# Fitting an antibody to an acidic face of SrrA

A protein surface crowded with glutamates is awkward to bind. Its carboxylates are well hydrated, so an antibody that covers them must replace that water with hydrogen bonds or positive charges, while also reaching the nonpolar side chains in between. The site here was such a surface, on the response regulatory domain of the transcriptional regulatory protein SrrA from Staphylococcus aureus. All structures and binding effects were computed, and none was measured.

Target sequence: EILIVDDEDRIRRLLKMYLERESFEIHEASNGQEAYELAMENNYACILLDLMLPEMDGIQVATKLREHKQTPIIMLTAKGEETNRVEGFESGADDYIVKPFSPREVVLRVKALL

Starting antibody Fv: VH: QVQLQESGPGLVKPSETLSLTCTVSGGSISGLFDYLGWIRQPPGKGLEWIGSIYSSGSALYNPSLKSRVTISVDTSKNQFSLKMNSMTAADTAVYYCARRDGGDIGGGPNKGFSLLQYWGQGTLVTVSS VL: QSALTQPPSVSGAPGQRVAISCTGSSANIRKLRKVHWYQQLPRTAPKLLIYGNDERASGVPDRFSGSQSGTSASLVITGLQPEDEADYFCQSRDIPLRALVFGTGTKVTVL

Structure prediction before any mutation:
């Protein structure tokens, strides 16, 4: 199971389509609170976590989750957030992908992480 | 002690829009993990979840109702609201607001987050000409 | 659309034990996650009774207990009292639908 976290429906649907072709089961969240709750209630193989979420951003989600779990996290970052790669590392994220991204690149990084 | 009170019209004409407000007292609804929901119960029938909203303004909706439902929150007034378009007789029900506060309810993450701890007394909404 | 299946009614004499099942009935709900239970006394709002499968809400007598296994959850009332006559609903999360789902409800009758 893979958890996709992004507040944009279009991005989640796109990533879901590509990852399901690789036989992954997909769950979705559209905000940081929902993401944290799902990640604490389930054992995901990987979490695709948007950095820019309303109120509880991706760094806050990752930081809070690391108090309890080591679930692999790939952070999805905006262009111009390149300096945040170190901060995401400090939050416990395992990898980063800068938007705009190729869905194929995301699939490859998910597979490499697993 | 936390209390919830629904307010709004008890009678709505077919095709009109229902607008309900839930006012929360005895505690702020601005907590990061506050979870605020609307549930309805047709007379003599079971409970149906309509939707929920986090304090962030992020809302989730029952897929069967999503096209005509909007939930919003106003943390400065300690209120959250339900708007439901295109009402029909089948929408006649008691409407409840409900809340899970943002604290560590029931021993934290291992006990689940989808519970509804506090409920309003409910308000009957009748859809009739 | 998705509902958790409960028996429509159960009954018992004062002092007896009754159990209420709650079973996933949707193709999207293959395993119950955390299950919560609500008591609804006649003409009142539902009240949280059991949460996280087995934790009693504040003020709930210990004759109420909950459990969960696989696709099924159970609420047990031991030492049944006349005031326990009510409707009981289970509730969980349907993760694929990103929705909360309630059980169909069970009326408990005290004989």
């Amino acid at each position: 199971e893979i958890l996709i976290v992004d507040d944009e429906d279009r991005i989640r649907r796109l990533l879901k389509m590509y990852l399901e072709r690789e036989s992954f089961e997909i769950h979705e969240a559209s905000n940081g609170q929902e993401a944290y709750e799902l990640a604490m209630e389930n054992n995901y193989a990987c979490i695709l976590l948007d950095l820019m979420l309303p109120e509880m951003d991706g760094i806050q989600v990752a930081t809070k989750l690391r108090e309890h779990k080591q679930t692999p996290i790939i952070m999805l970052t905006a262009k111009g957030e390149e300096t945040n790669r170190v901060e995401g590392f400090e939050s416990g994220a395992d990898d980063y992908i800068v938007k705009p991204f190729s869905p194929r690149e995301v699939v490859l990084r998910v597979k490499a992480l697993l | 002690q936390v209390q919830l009170q629904e307010s709004g019209p008890g009678l709505v004409k077919p095709s009109e829009t229902l607008s309900l407000t839930c006012t929360v007292s005895g505690g702020s609804i601005s907590g990061l993990f506050d979870y605020l929901g609307w549930i309805r119960q047709p007379p003599g029938k079971g409970l149906e979840w309509i939707g929920s909203i986090y304090s962030s303004g992020s809302a989730l909706y029952n897929p069967s109702l999503k096209s005509r439902v909007t939930i919003s929150v106003d943390t400065s007034k300690n209120q959250f609201s339900l708007k439901m378009n295109s009402m029909t007789a089948a929408d006649t029900a008691v409407y409840y607001c409900a809340r899970r506060d943002g604290g560590d309810i029931g021993g934290g993450p291992n006990k689940g987050f989808s519970l509804l701890q506090y409920w309003g007394q409910g308000t009957l909404v009748t859809v009739s000409s | 659309q998705s509902a958790l299946t409960q028996p429509p009614s159960v009954s018992g004499a004062p002092g007896q034990r009754v159990a209420i099942s709650c079973t996933g009935s949707s193709a999207n709900i293959r395993k119950l996650r955390k299950v919560h239970w609500y008591q609804q006394l006649p003409r009142t709002a539902p009240k949280l009774l059991i949460y996280g499968n087995d934790e009693r809400a504040s003020g709930v007598p210990d004759r109420f207990s909950g459990s969960q296994s696989g696709t099924s959850a159970s609420l047990v009332i031991t030492g049944l009292q006349p005031e326990d006559e009510a409707d009981y609903f289970c509730q969980s999360r349907d993760i694929p639908l990103r929705a909360l789902v309630f059980g169909t409800g069970t009326k408990v009758t005290v004989l």

Residues were numbered sequentially along each chain. In the starting model, the first baseline, light-chain Arg98, light-chain Arg93 and heavy-chain Arg100 met a target helix bearing Glu34, Glu37 and Glu41. Heavy-chain Phe33, Tyr54 and Phe113 lay against the same helix.

## 1. Heavy-chain 32 and 100, light-chain 95

Mutating heavy-chain leucine 32 to asparagine, heavy-chain arginine 100 to tyrosine and light-chain isoleucine 95 to valine gave a large predicted loss. The leucine had covered target Gln33, Glu55 and Met56, the arginine had paired with Glu37, and the isoleucine had touched His27 and Leu38. The variant could not be placed reliably, perhaps because charge and nonpolar surface went together.

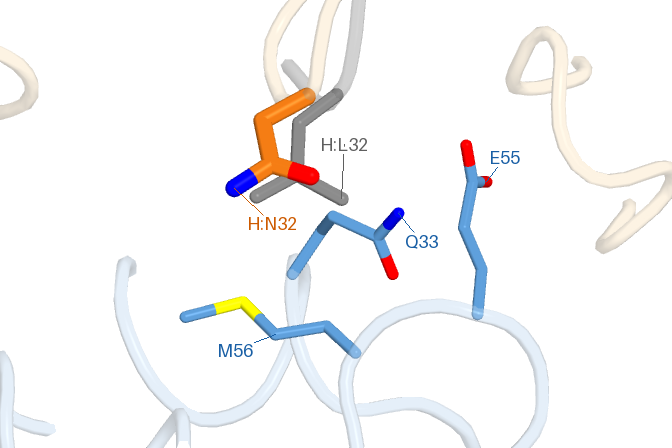
Heavy-chain leucine 32 to asparagine, overlaid on the baseline pose near target Gln33, Glu55 and Met56, with the old side chain gray, the new orange and the target blue. Throughout, dashed lines are the polar contacts of just the one model drawn; only those that persist from model to model count as bonds in the text.

## 2. Heavy-chain 55, 112 and 113

Heavy-chain serine 55 to valine, glycine 112 to serine and phenylalanine 113 to arginine brought a steep predicted loss, with no dependable pose. Valine could not have kept the serine's hydrogen bond to target Glu55. Arginine, despite its complementary charge, may have been a poor substitute for a ring lying across target Glu37, Met40 and Glu41.

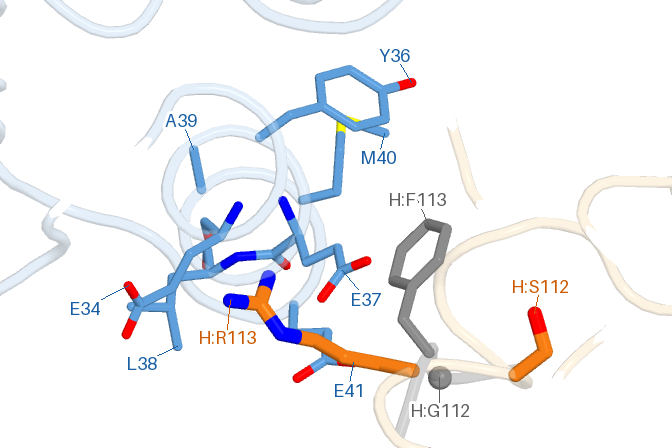
Heavy-chain phenylalanine 113 to arginine and glycine 112 to serine, overlaid on the baseline pose near target Glu37, Met40 and Glu41.

## 3. Heavy-chain 30 and 56, light-chain 33

Heavy-chain serine 30 to glycine, heavy-chain serine 56 to threonine and light-chain arginine 33 to lysine produced a predicted gain. The threonine stayed against target Glu55 but traded a backbone hydrogen bond there for a bond to Gln33. The lysine preserved the bond to target Asn42, and position 30 still made no lasting contact. Heavy-chain Phe33 reached target Glu37, while heavy-chain Leu32 left Glu55. No single mutation could be credited, and all three entered the baseline.

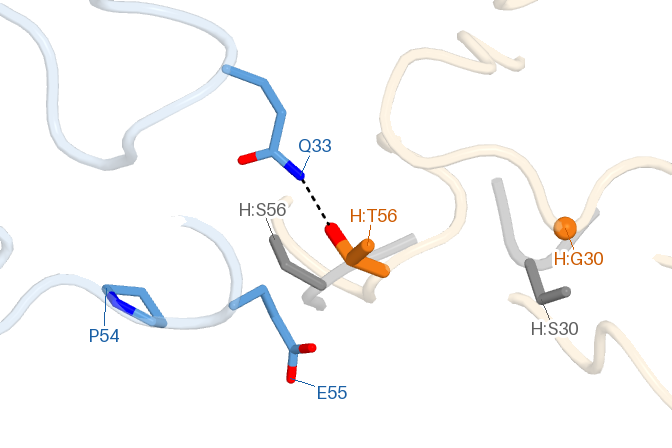
Heavy-chain serine 56 to threonine and serine 30 to glycine, with target Gln33, Pro54 and Glu55.

## 4. Heavy-chain 56, 60 and 109

With heavy-chain threonine 56 to glutamine, leucine 60 to tyrosine and proline 109 to leucine, the predicted loss was large. The glutamine dropped the bond to target Gln33, yet the tyrosine hydrogen-bonded to Asn31 and Glu34, and the new leucine reached His68 as well as Met40. These contacts did not readily explain the result.

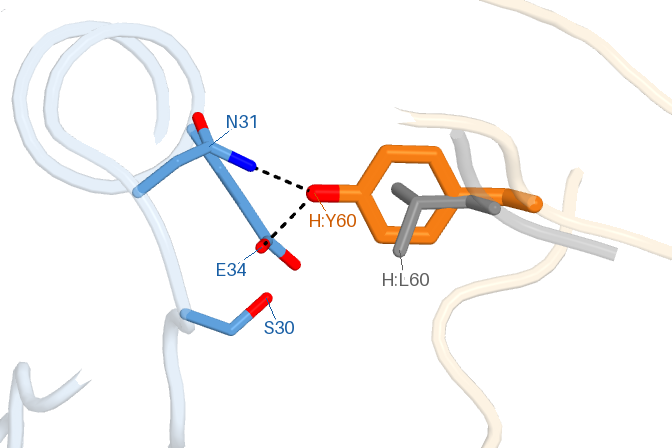
Heavy-chain leucine 60 to tyrosine, with target Ser30, Asn31 and Glu34.

## 5. Heavy-chain 112, light-chain 95 and 98

Heavy-chain glycine 112 to lysine, with light-chain isoleucine 95 to methionine and arginine 98 to tryptophan, caused a large predicted loss. The arginine had formed a salt bridge with target Glu34 and a hydrogen bond with Ser30, whereas tryptophan bonded only to the Glu28 backbone. The methionine lost target Leu38, and the lysine found no stable partner. Light-chain Arg93 also parted from target Glu37, suggesting wider disruption of the charge pairing.

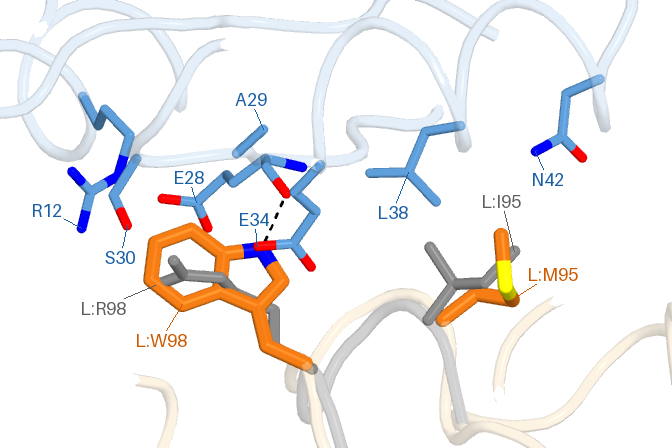
Light-chain arginine 98 to tryptophan and isoleucine 95 to methionine, with target Glu28, Ser30, Glu34 and Leu38.

## 6. Heavy-chain 32, 54 and 113

This variant combined heavy-chain leucine 32 to tyrosine, tyrosine 54 to histidine and phenylalanine 113 to arginine, for a severe predicted loss. The original tyrosine had spanned target Asn31, Gln33, Glu34 and Glu37, hydrogen-bonding to the last. Histidine's shorter reach and the missing phenylalanine plausibly weakened the central packing, but the model was too uncertain to show it.

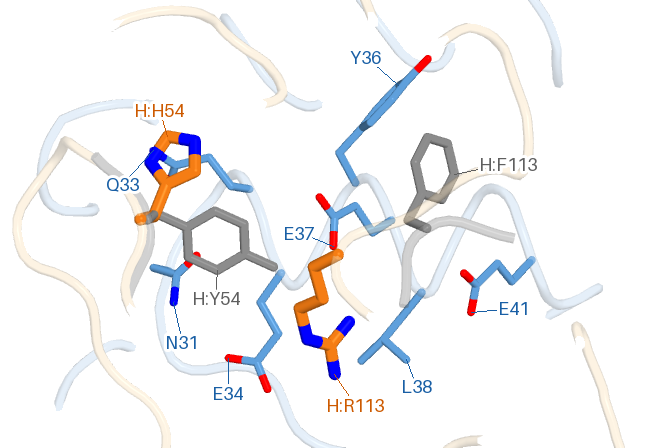
Heavy-chain phenylalanine 113 to arginine and tyrosine 54 to histidine, overlaid on the baseline pose near target Gln33, Glu34, Glu37 and Glu41.

## 7. Heavy-chain 60 and 109, light-chain 55

Heavy-chain leucine 60 to lysine, heavy-chain proline 109 to asparagine and light-chain glutamate 55 to glutamine led to a large predicted loss and no convincing complex. The leucine had rested on target Glu34 and the proline on Met40, while the glutamate had no regular partner. Making those two nonpolar contacts polar seemed the likelier cause.

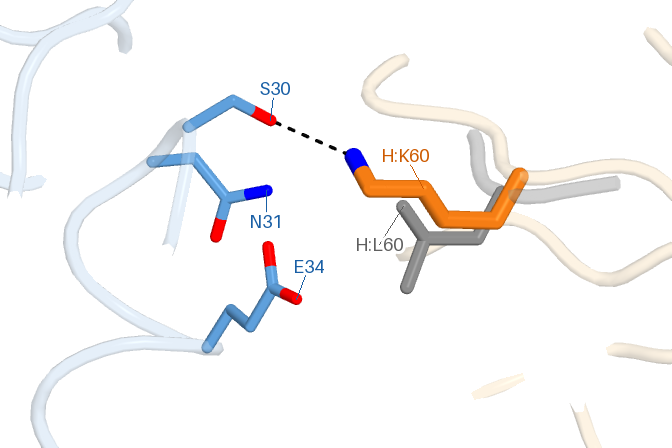
Heavy-chain leucine 60 to lysine, with target Ser30, Asn31 and Glu34.

## 8. Heavy-chain 60 and 100, light-chain 98

For heavy-chain leucine 60 to histidine, heavy-chain arginine 100 to lysine and light-chain arginine 98 to leucine, a large loss was predicted. The lysine kept the charge but not the salt bridge to target Glu37. The new leucine touched target Glu34 and Leu38 without being able to form an ion pair, and the histidine's hydrogen bond to Glu34 apparently did not compensate.

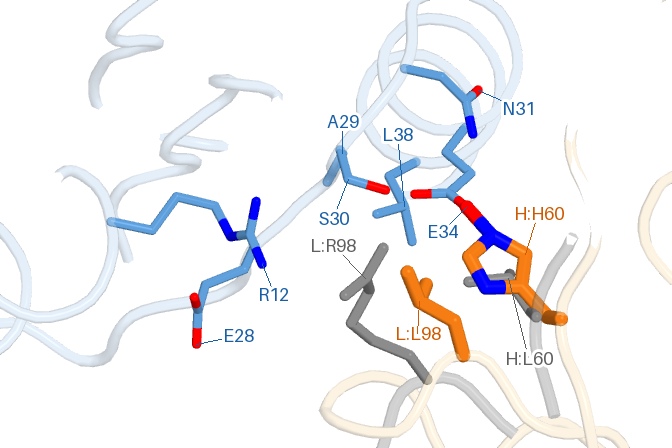
Light-chain arginine 98 to leucine and heavy-chain leucine 60 to histidine, with target Ser30, Glu34 and Leu38.

## 9. Heavy-chain 56, light-chain 33 and 98

Heavy-chain threonine 56 to arginine, alongside light-chain lysine 33 to leucine and arginine 98 to lysine, yielded a sharp predicted loss. The new arginine paired with target Glu55, while the leucine exchanged the Asn42 bond for contact with Glu41. Light-chain Lys98 retained the bridge to target Glu34 but lost Ser30 and Glu28, suggesting that arginine's broad guanidinium group had supplied more than charge.

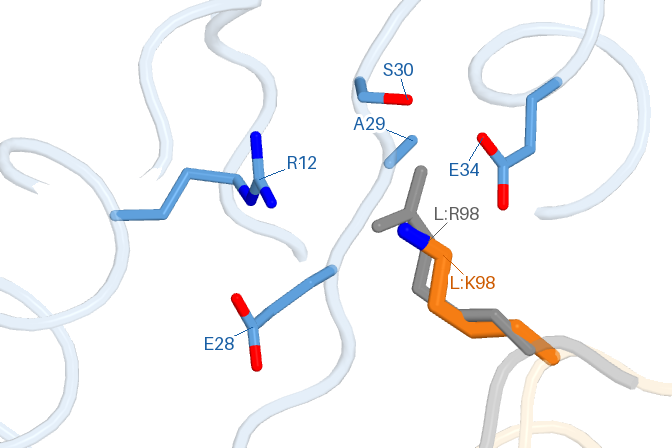
Light-chain arginine 98 to lysine, with target Arg12, Glu28, Ser30 and Glu34.

## 10. Heavy-chain 56 and 112, light-chain 33

Heavy-chain threonine 56 to serine, heavy-chain glycine 112 to arginine and light-chain lysine 33 to proline gave a predicted gain. The serine recovered its backbone bond to target Glu55, the proline gave up Asn42, and the arginine held no persistent contact.

In the third heavy-chain loop, Ile105 now met target Glu37 and Gly106 made a backbone bond to target Tyr36. Meanwhile, heavy-chain Phe113 lost its backbone bond to target Glu41, and light-chain Arg93 its bridge to Glu37. The benefit may have come indirectly, from the loop settling differently. This variant became the baseline.

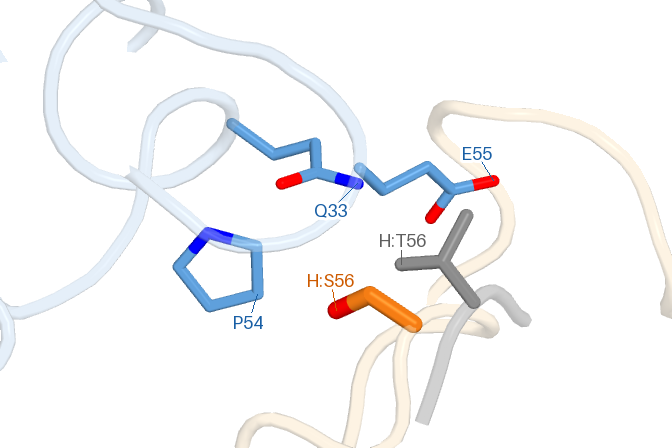
Heavy-chain threonine 56 to serine, with target Gln33, Pro54 and Glu55.

## 11. Heavy-chain 107, light-chain 95 and 98

Heavy-chain glycine 107 to glutamine, with light-chain isoleucine 95 to glycine and arginine 98 to alanine, incurred a large predicted loss and left the pose unresolved. The original glycine had made a backbone bond to target His68. The light-chain truncations removed side chains that had engaged target His27, Leu38, Ser30 and Glu34, probably stripping away much of that chain's hold.

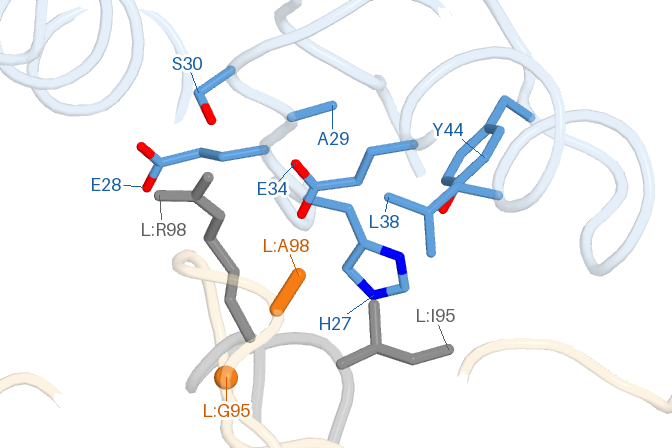
Light-chain arginine 98 to alanine and isoleucine 95 to glycine, with target His27, Ser30, Glu34 and Leu38.

## 12. Heavy-chain 106, light-chain 96 and 98

After heavy-chain glycine 106 to isoleucine, light-chain proline 96 to glutamate and light-chain arginine 98 to lysine, the predicted loss was substantial. The isoleucine lacked the bond to target Tyr36, and the antibody moved: the lysine met target Phe89 and Glu90, and the glutamate grazed Gln70. The new salt bridge to Glu90 thus belonged to a different, less favored pose.

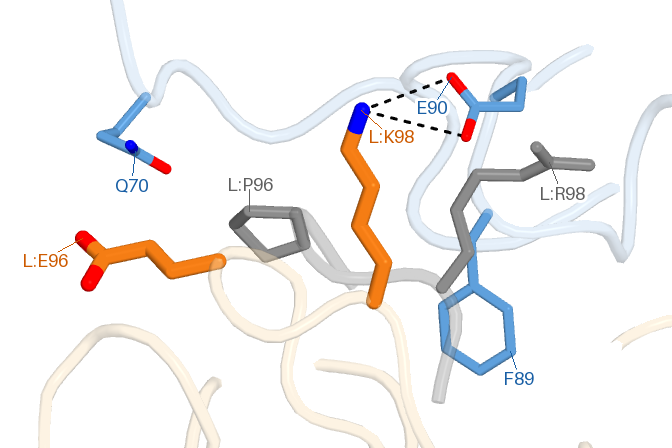
Light-chain arginine 98 to lysine and proline 96 to glutamate, with the baseline overlaid on the new pose near target Gln70, Phe89 and Glu90.

## 13. Heavy-chain 109, light-chain 33 and 98

Heavy-chain proline 109 to histidine, plus light-chain proline 33 to arginine and arginine 98 to glutamine, resulted in a large predicted loss. The pose changed, putting the histidine by target Asp95 and Tyr96, the new arginine by Asp94, and the glutamine on Phe89. Losing the contacts with target Met40 and Glu34 may have destabilized the original arrangement.

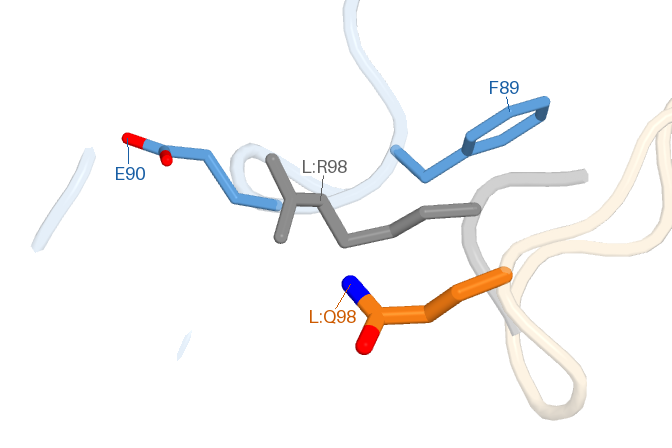
Light-chain arginine 98 to glutamine, with the baseline overlaid on the new pose near target Phe89 and Glu90.

## 14. Heavy-chain 56, 109 and 114

Heavy-chain serine 56 to methionine, proline 109 to glycine and serine 114 to asparagine produced a predicted loss. The methionine kept the contacts with target Glu55, and the asparagine only brushed Glu37 and Glu41. The glycine left target Met40, and heavy-chain Gly106 and Gly108 lost their backbone bonds to Tyr36, as though proline's rigid ring had been organizing the loop.

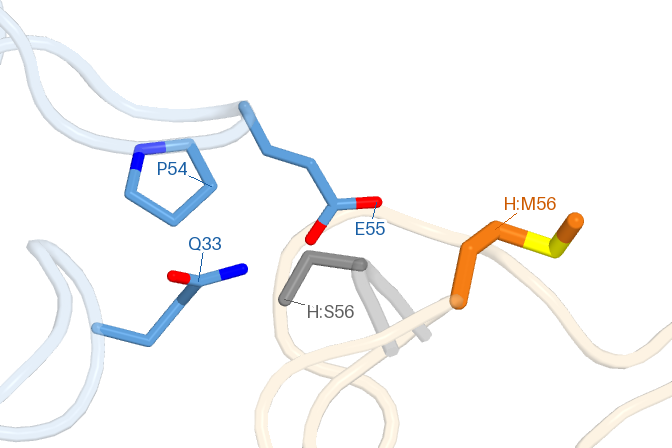
Heavy-chain serine 56 to methionine, with target Gln33, Pro54 and Glu55.

## 15. Heavy-chain 107, 109 and 113

Heavy-chain glycine 107 to histidine, proline 109 to lysine and phenylalanine 113 to lysine gave a large predicted loss, without a trustworthy pose. The old residues had engaged target His68, Met40, Glu37 and Glu41. Extra positive charge apparently could not replace their close fit.

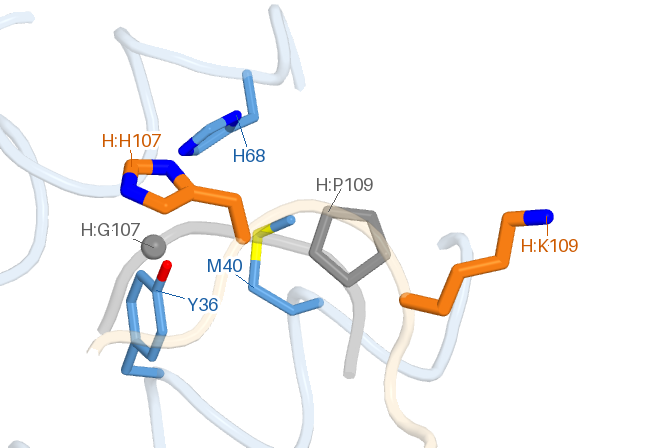
Heavy-chain glycine 107 to histidine and proline 109 to lysine, overlaid on the baseline pose near target Tyr36, Met40 and His68.

## What the predictions favored

The best design was variant 10: VH: QVQLQESGPGLVKPSETLSLTCTVSGGSIGGLFDYLGWIRQPPGKGLEWIGSIYSSGSALYNPSLKSRVTISVDTSKNQFSLKMNSMTAADTAVYYCARRDGGDIGGGPNKRFSLLQYWGQGTLVTVSS VL: QSALTQPPSVSGAPGQRVAISCTGSSANIRKLPKVHWYQQLPRTAPKLLIYGNDERASGVPDRFSGSQSGTSASLVITGLQPEDEADYFCQSRDIPLRALVFGTGTKVTVL

It carried heavy-chain serine 30 to glycine, heavy-chain glycine 112 to arginine and light-chain arginine 33 to proline. It showed a predicted gain over the start, with an interface modelled at moderate confidence.

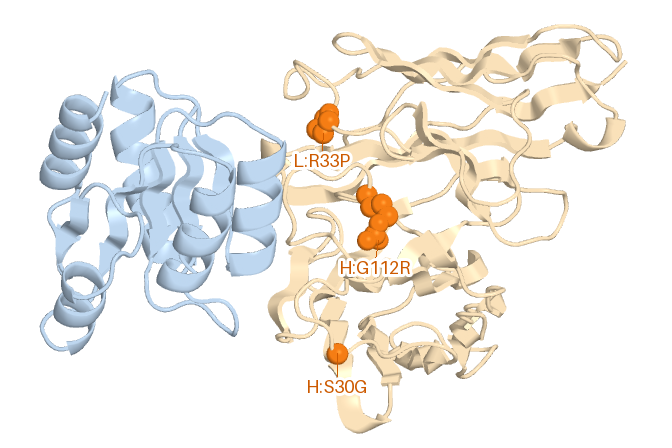
The final complex, with the target pale blue, the antibody pale orange and side chains that differ from the start as orange spheres.

Because mutations always came in groups, individual preferences remained inferences. The predictions favored arginines placed against the acidic helix: light-chain Arg98 at target Glu34 and Ser30, despite nearby target Arg12, light-chain Arg93 at Glu41, and heavy-chain Arg100 at Glu37. Around them, they favored aromatic rings at heavy-chain 33, 54 and 113, and aliphatic side chains at heavy-chain 32 and 60 and light-chain 95. Heavy-chain glycines 106 to 108 supplied backbone bonds to target Tyr36 and His68, with the adjoining Pro109 on target Met40. A small hydroxyl side chain at heavy-chain 56 featured in both predicted gains.

The changes to avoid were replacing light-chain Arg98 or heavy-chain Arg100, even with lysine, disturbing the glycine and proline stretch, and trading packing residues for positive charge merely because the target was acidic.